Scientist: A phenylalanine on one strand of the target, general stress protein GSP18 from Bacilli, sits amid a largely hydrophobic site, and the binder facing it is a nanobody.

The target sequence is MTIDKGIDDVQASDFDALFIPGGFSPDQLRADDRFVNFVDYFIENDKPLLAICHGPQLLIQTNKLKGRTVTGFTSIRPDLKNAGATVKDEEVVVDRNIVTSRTPDDLPAFDRESLKLLQS

The starting nanobody is EVQLVESGGGQVETGGSLRLSCQASGSLYGYLLLAWFRQRPGKEREFVATIEIIDGDLTYGSSVKGRFTISRDNAKSTVYLQMNSLKPEDTAVYYCYAMTFISFSWGQGTQVTVSS

Predicted starting complex, target first:
Amino acid sequence: MTIDKGIDDVQASDFDALFIPGGFSPDQLRADDRFVNFVDYFIENDKPLLAICHGPQLLIQTNKLKGRTVTGFTSIRPDLKNAGATVKDEEVVVDRNIVTSRTPDDLPAFDRESLKLLQS
Amino acid sequence: EVQLVESGGGQVETGGSLRLSCQASGSLYGYLLLAWFRQRPGKEREFVATIEIIDGDLTYGSSVKGRFTISRDNAKSTVYLQMNSLKPEDTAVYYCYAMTFISFSWGQGTQVTVSS
């Protein structure tokens, strides 16, 4: 997988924010501690973490969703709830440093809220 | 920096076809997803189609499914939108969108006009 080669070449501290897309990749990536640790850096340091569709799935593996409010693609919402998150069916959900959305239809709302966060 | 250049817009009659192109800066393998959106006069931007680069997953808006096809040419760093069976309701400015690990960008848009 192309992402695997890229992760060894970068440090999370070099980035101000992280975007996590959907598809099948988050389910595969959450099994790889390198990606989970990369994402965990953003959660631990309250840096913008912007996930859409299946992307929020990767956050489950960090074990830091308790007390957070998120959304995601329909099929992963029960998983997010079981991980301890409050789950809303809204086009965009903002919880401090975490911005989540459900489907590509939500990208304009996702981008709007993501820009607000990145500008603050 | 992400740069997106759309082309292929124009005027076509109902039932006709057009193919839009979006040339992205750098290799497509540096992107997470590319998408097409459109904005009809007086309306908000709406989702048309997306391609996730890593796994090749495709998603379409319900109003265009079966009529529009998103595809890519990695060698040309280009994503296409093939639009068939066009209707007057498809008249809009079509925008290319791209997301990387750390940024997103919108193209300048290309006008598609479908006459009845």

Numbering is sequential along each chain, rather than by an antibody scheme. How do the two meet?

Colleague: That phenylalanine is the target's Phe19. The binder's CDR3 gathers around it, CDR2 lies along the target's Gly22 to Phe24 loop, and framework residues cover the target's helix from Pro104 onward. All structures and binding outcomes here are computed, not measured.

Scientist: With the starting design as the reference, what does isoleucine 54 to glycine do in CDR2?

Colleague: Predicted binding is essentially unchanged, so the reference stays. Ile54 rests against the target's Met1 and Ile3, whereas glycine only grazes its Gly23 and Phe24. That packing seems to contribute little here.

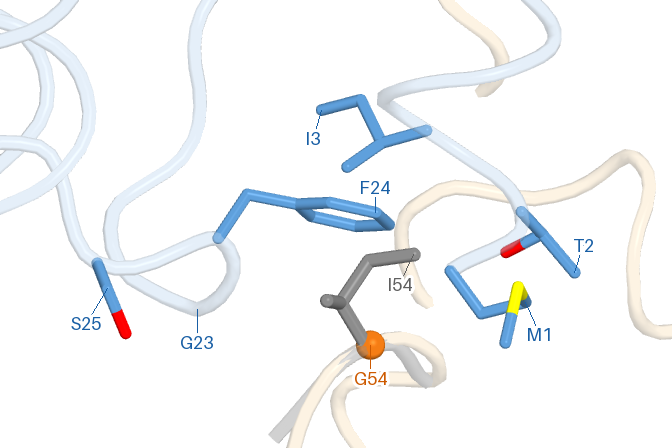
Isoleucine 54 to glycine near target Met1, Ile3, Gly23 and Phe24, with the old side chain gray, the new residue orange and the target blue. In every panel, a dashed line is a polar contact in that particular model; some don't hold up in repeat predictions, and the text doesn't count them.

Scientist: And phenylalanine 104 to asparagine, in CDR3?

Colleague: It reduces predicted binding and is dropped. The binder's Phe104 lies against the target's Phe19, Asp111 and Leu115, and with asparagine no reliable pose emerges. A small polar amide is probably a poor cover for that mostly greasy patch.

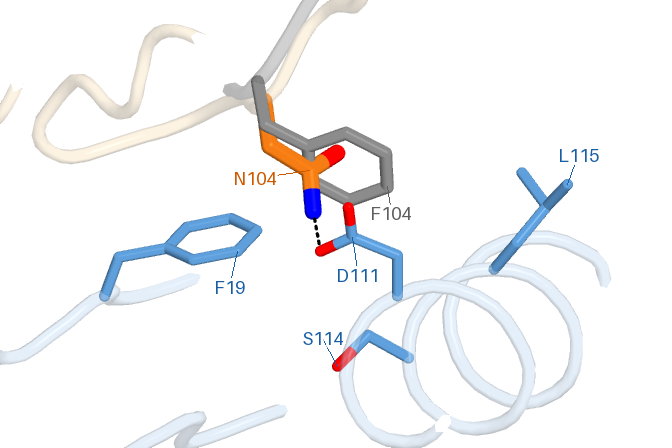
Phenylalanine 104 to asparagine, with target Phe19, Asp111 and Leu115.

Scientist: What about glutamate 52 to tyrosine, in CDR2?

Colleague: Predicted binding improves, and this variant becomes the reference. Glu52 contacts the target's Gly22 and hydrogen-bonds to the backbone of its Gly23. Tyrosine gives up that bond but lies against both glycines, while the binder's Phe101 gains contact with target Leu18. Glycines leave the backbone exposed, which plausibly suits a flat ring.

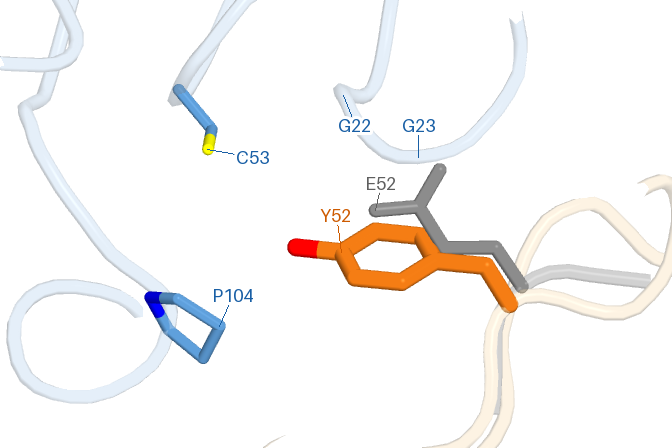
Glutamate 52 to tyrosine, with target Gly22 and Gly23.

Scientist: Suppose we combine tyrosine 29 to histidine in CDR1, tyrosine 52 to glutamate, and threonine 100 to valine in CDR3.

Colleague: Predicted binding is greatly reduced, so none is kept, and the pose becomes uncertain. The ring over the target's glycines is gone, but the starting design docks with Glu52, so the other substitutions may share the blame. Their contacts offer little explanation: Tyr29 only brushes target Thr2, and Thr100 target Phe19.

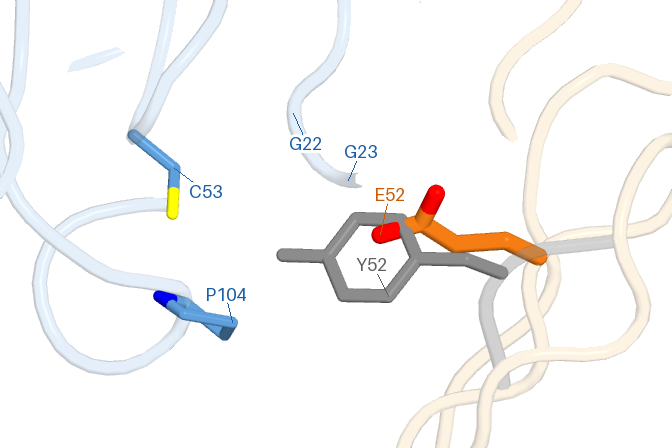
Tyrosine 52 to glutamate, with target Gly22 and Gly23.

Scientist: How does isoleucine 102 to valine fare, in CDR3?

Colleague: Predicted binding stays about level, and the reference keeps isoleucine. Both side chains meet the target's Phe15, so the extra carbon appears dispensable. The binder's Tyr52 also picks up target Pro21, with no evident benefit.

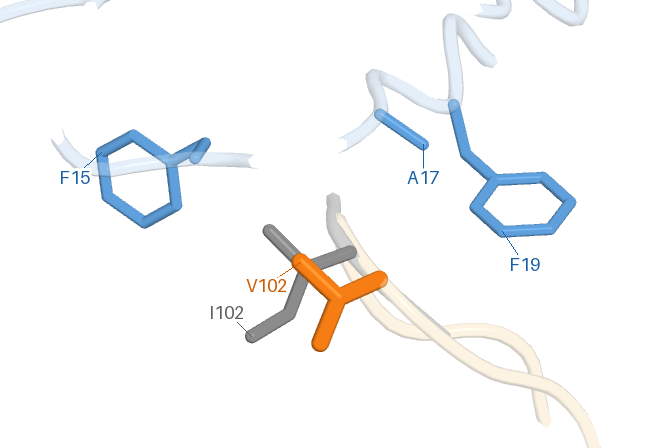
Isoleucine 102 to valine, with target Phe15, Ala17 and Phe19.

Scientist: What comes of tyrosine 31 to isoleucine in CDR1, aspartate 57 to glutamate in CDR2, and serine 103 to glycine in CDR3?

Colleague: A large improvement in predicted binding, giving a new reference. Asp57 hardly reaches the target's Gly23, while the longer glutamate settles against its Phe24. Position 31 has no stable contact either way, and 103 still only skims target Phe19. Elsewhere, the binder's Leu33 gains target Pro21 and Ile54 gains target Ser25, while Phe101 loses target Ile3. Glutamate's reach may help, but no substitution can be credited alone.

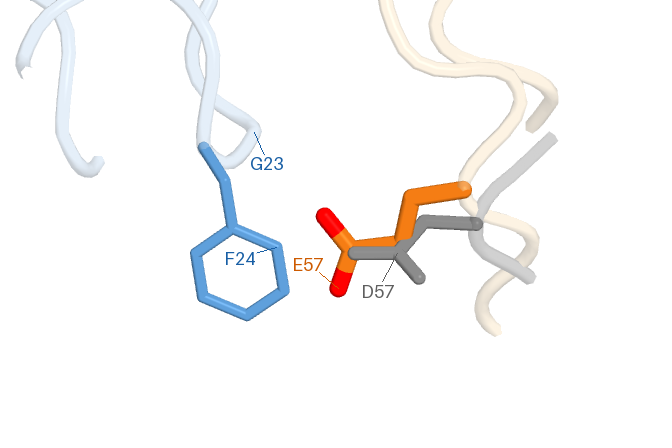
Aspartate 57 to glutamate, with target Gly23 and Phe24.

Scientist: And methionine 99 to phenylalanine, in CDR3?

Colleague: Predicted binding is sharply reduced, and methionine stays. Met99 nestles among the target's Phe19, Pro21 and Phe110. The ring keeps those contacts and adds target Ile20 and Leu107, but the binder's Leu33 loses target Pro21. Touching more need not mean fitting better: a rigid ring may crowd a space that flexible methionine fills comfortably.

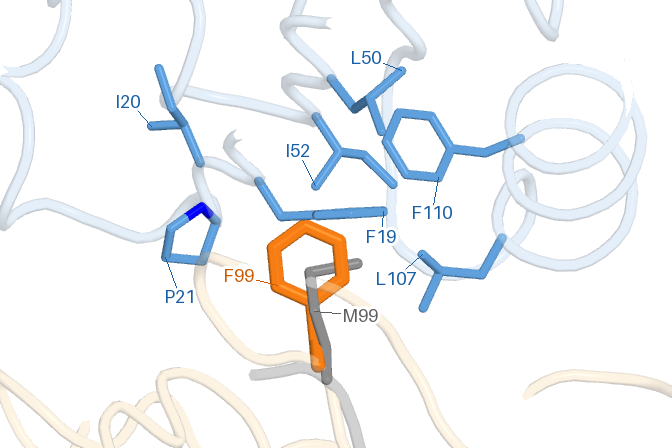
Methionine 99 to phenylalanine, with target Phe19, Ile20, Pro21, Leu107 and Phe110.

Scientist: Take tyrosine 29 to histidine with two CDR3 substitutions, tyrosine 97 to tryptophan and glycine 103 to aspartate.

Colleague: That variant is discarded, with much reduced predicted binding and no dependable pose. The binder's Tyr97 leans on target Leu107 and hydrogen-bonds to target Asp111, and tryptophan is bulkier and has no hydroxyl. Asp103 could also put a charge near target Phe19, while Tyr29 only grazes target Thr2 and Val10. The effects cannot be separated.

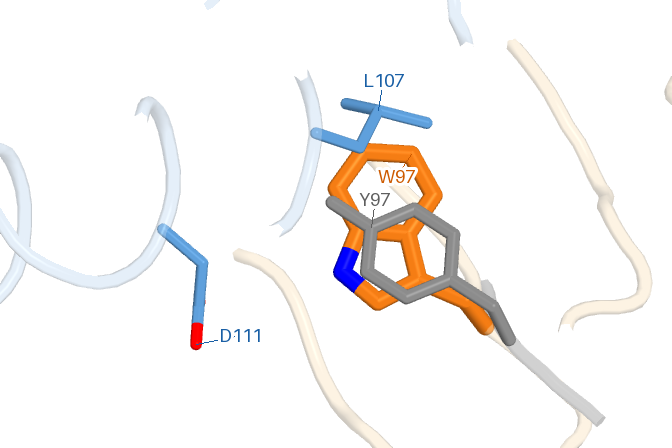
Tyrosine 97 to tryptophan, with target Leu107 and Asp111.

Scientist: What about aspartate 55 to serine in CDR2, glutamate 57 to aspartate, and tyrosine 97 to glutamate?

Colleague: Predicted binding is heavily reduced, so the reference stands. No convincing pose remains. In the reference, Asp55 hydrogen-bonds to the backbone of target Phe24 and Ser25, Glu57 contacts that Phe24, and Tyr97 bonds to target Asp111. All are put at risk, and Glu97 would set one negative charge beside another, a plausible but unisolated cause.

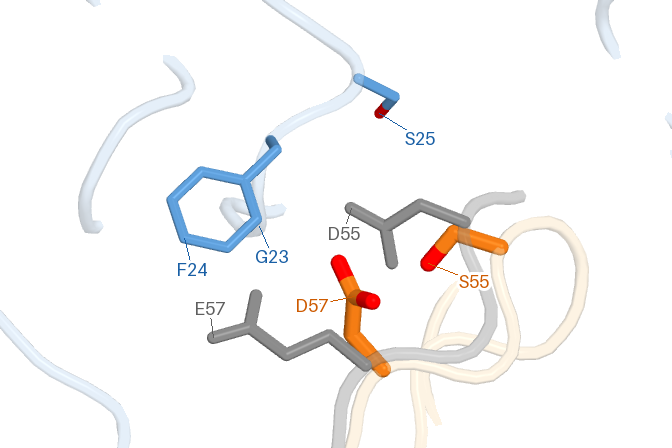
Aspartate 55 to serine and glutamate 57 to aspartate, laid onto the reference's pose, with target Gly23, Phe24 and Ser25.

Scientist: And leucine 33 to methionine and leucine 34 to methionine in CDR1, with aspartate 55 to asparagine?

Colleague: Predicted binding is improved, and all three enter the reference. Met33 only brushes the target's Pro21 and Leu107, where leucine sat firmly against the proline, and position 34 makes no lasting contact before or after. Asn55 loses the backbone bonds to target Phe24 and Ser25, but the binder's Glu57 now bonds to that Phe24 backbone and contacts target Gly23. Removing a neighboring charge may let the glutamate settle in, though the methionines could also contribute.

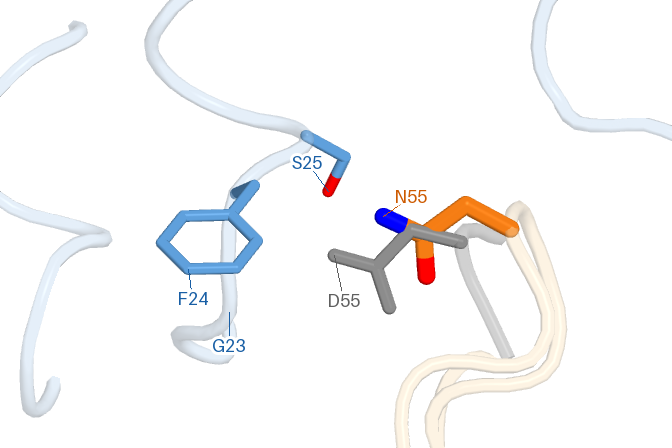
Aspartate 55 to asparagine, with target Gly23, Phe24 and Ser25.

Scientist: How about isoleucine 54 to asparagine, glycine 103 to isoleucine, and phenylalanine 104 to tyrosine?

Colleague: They greatly reduce predicted binding and are left behind. The pose is unresolved. Ile54 contacts target Ile3 in the reference, though glycine there made little difference earlier. Suspicion falls more on the bulk added at 103, beside target Phe19, or the hydroxyl added at 104, near target Leu115, but neither is tested alone.

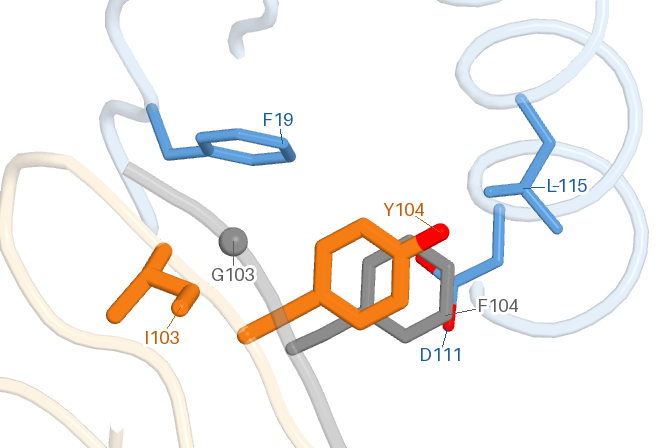
Phenylalanine 104 to tyrosine and glycine 103 to isoleucine, with target Phe19, Asp111 and Leu115.

Scientist: What does phenylalanine 104 to glycine do?

Colleague: The reduction in predicted binding is large, and phenylalanine stays. Glycine has no side chain to lay against the target's Phe19, Asp111 and Leu115, and no trustworthy pose is found. The ring looks like an anchor.

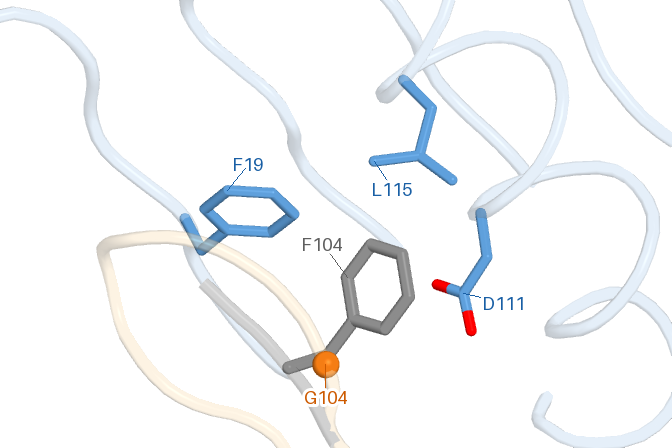
Phenylalanine 104 to glycine, laid onto the reference's pose, with target Phe19, Asp111 and Leu115.

Scientist: Consider tyrosine 52 to arginine, glutamate 57 to aspartate, and isoleucine 102 to valine.

Colleague: Predicted binding is far reduced, and the variant is set aside. Arg52 keeps target Gly23 but loses Gly22, and the shorter Asp57 loses both the packing and the backbone bond on that loop. Val102 still meets target Phe15. The binder's Met33 gains target Leu107, while Ile54 loses target Ile3 and Phe101 loses target Phe15. Since valine alone was neutral earlier, the CDR2 substitutions are likelier causes.

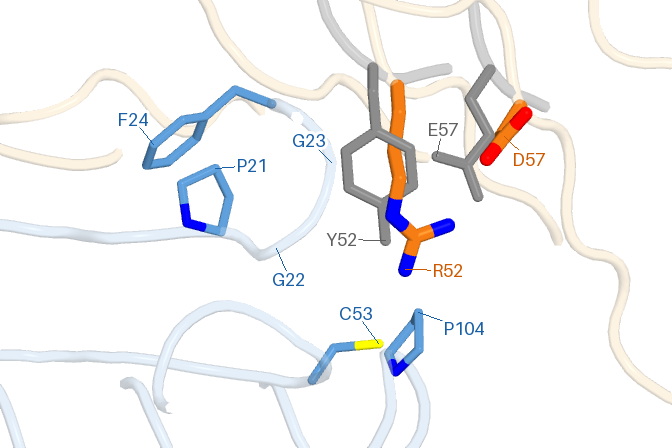
Tyrosine 52 to arginine and glutamate 57 to aspartate, with target Gly22, Gly23 and Phe24.

Scientist: And tyrosine 52 to leucine by itself?

Colleague: Predicted binding is strongly reduced, so tyrosine remains. Leucine only skims the target's Pro21, Gly22 and Gly23, and a new contact between the binder's Thr50 and target Pro104 does not compensate. Hydrophobicity alone seems insufficient, since a branched chain cannot lie over the glycines as a ring can.

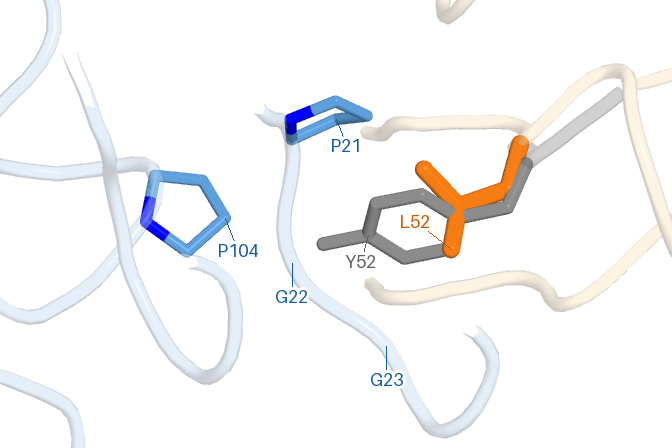
Tyrosine 52 to leucine, with target Pro21, Gly22 and Gly23.

Scientist: What happens with phenylalanine 104 to histidine?

Colleague: Again predicted binding is greatly reduced, and the reference holds. No clear pose survives to replace the contacts with target Phe19, Asp111 and Leu115. Histidine is aromatic but smaller and more polar. Taken with asparagine and glycine, it suggests that this spot needs a large nonpolar side chain.

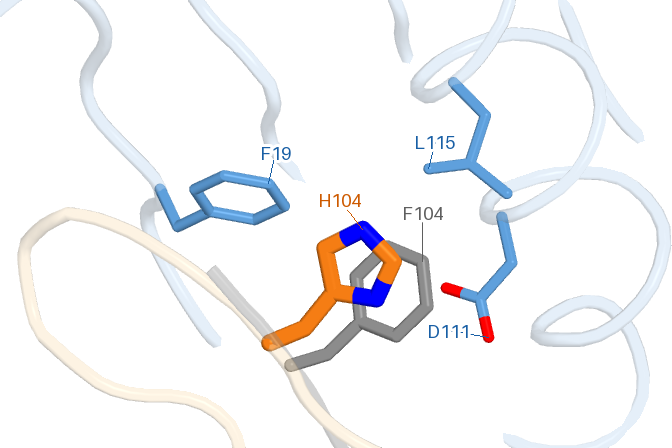
Phenylalanine 104 to histidine, with target Phe19, Asp111 and Leu115.

Scientist: And tyrosine 97 to glutamine?

Colleague: This brings a steep reduction in predicted binding and is not kept. The complex has no reliable pose. Glutamine can donate hydrogen bonds, but probably cannot both cover target Leu107 and reach target Asp111 as tyrosine does. The variants carrying tryptophan or glutamate here fit that reading.

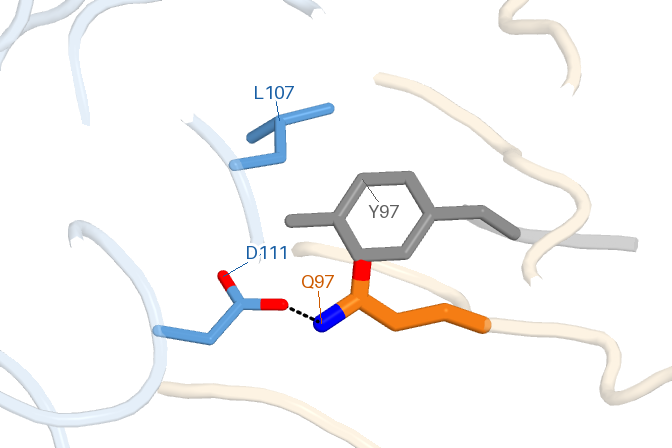
Tyrosine 97 to glutamine, with target Leu107 and Asp111.

Scientist: What of tyrosine 29 to lysine, threonine 50 to glycine in CDR2, and phenylalanine 101 to leucine in CDR3?

Colleague: Predicted binding is reduced, and the reference is retained. Lys29 loses the contact Tyr29 now makes with target Met1, and Gly50 loses a faint one with target Pro104. Leu101 preserves the packing on target Phe15 and Leu18 and the backbone bond to target Phe19, while the binder's Met33 gains target Leu107. The lost contacts may explain the drop, though a poorer fit by leucine remains possible.

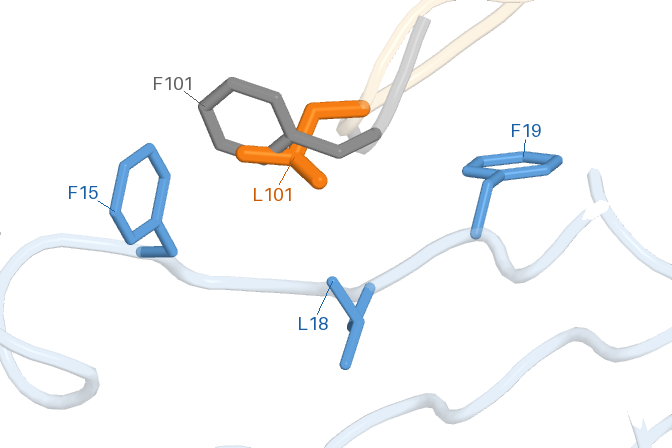
Phenylalanine 101 to leucine, with target Phe15, Leu18 and Phe19.

Scientist: Which design comes out best overall?

Colleague: The current reference, with a confidently modelled interface and predicted binding greatly improved over the start. It carries Ile31, Met33, Met34, Tyr52, Asn55, Glu57 and Gly103.

Its sequence is EVQLVESGGGQVETGGSLRLSCQASGSLYGILMMAWFRQRPGKEREFVATIYIINGELTYGSSVKGRFTISRDNAKSTVYLQMNSLKPEDTAVYYCYAMTFIGFSWGQGTQVTVSS

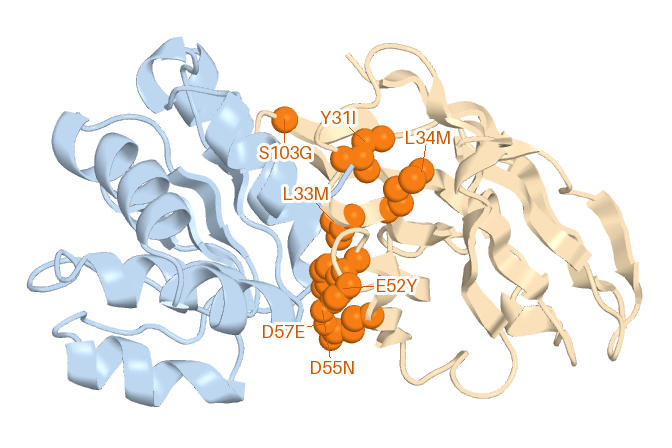
The whole final complex, with the target pale blue, the binder pale orange and side chains that differ from the start as orange spheres.

Scientist: So what does this target want from a binder?

Colleague: The predictions favor a hydrophobic CDR3 around the target's Phe19, with phenylalanine at binder position 104, flexible methionine at 99 and a backbone hydrogen bond from 101. On the target's helix, they favor the binder's Tyr97 covering Leu107 and bonding to Asp111. Framework Trp106 also bonds to that aspartate, and Phe37 and Phe47 cover target Pro104, though none of these three is varied.

Along the target's glycine loop, they favor a flat aromatic at binder position 52 and, less certainly, glutamate's reach at 57 beside a neutral 55. Glycine at 54 and valine at 102 appear tolerated. They argue against small or polar residues at 104, a bulky phenyl ring at 99, and giving up tyrosine at 52 or 97.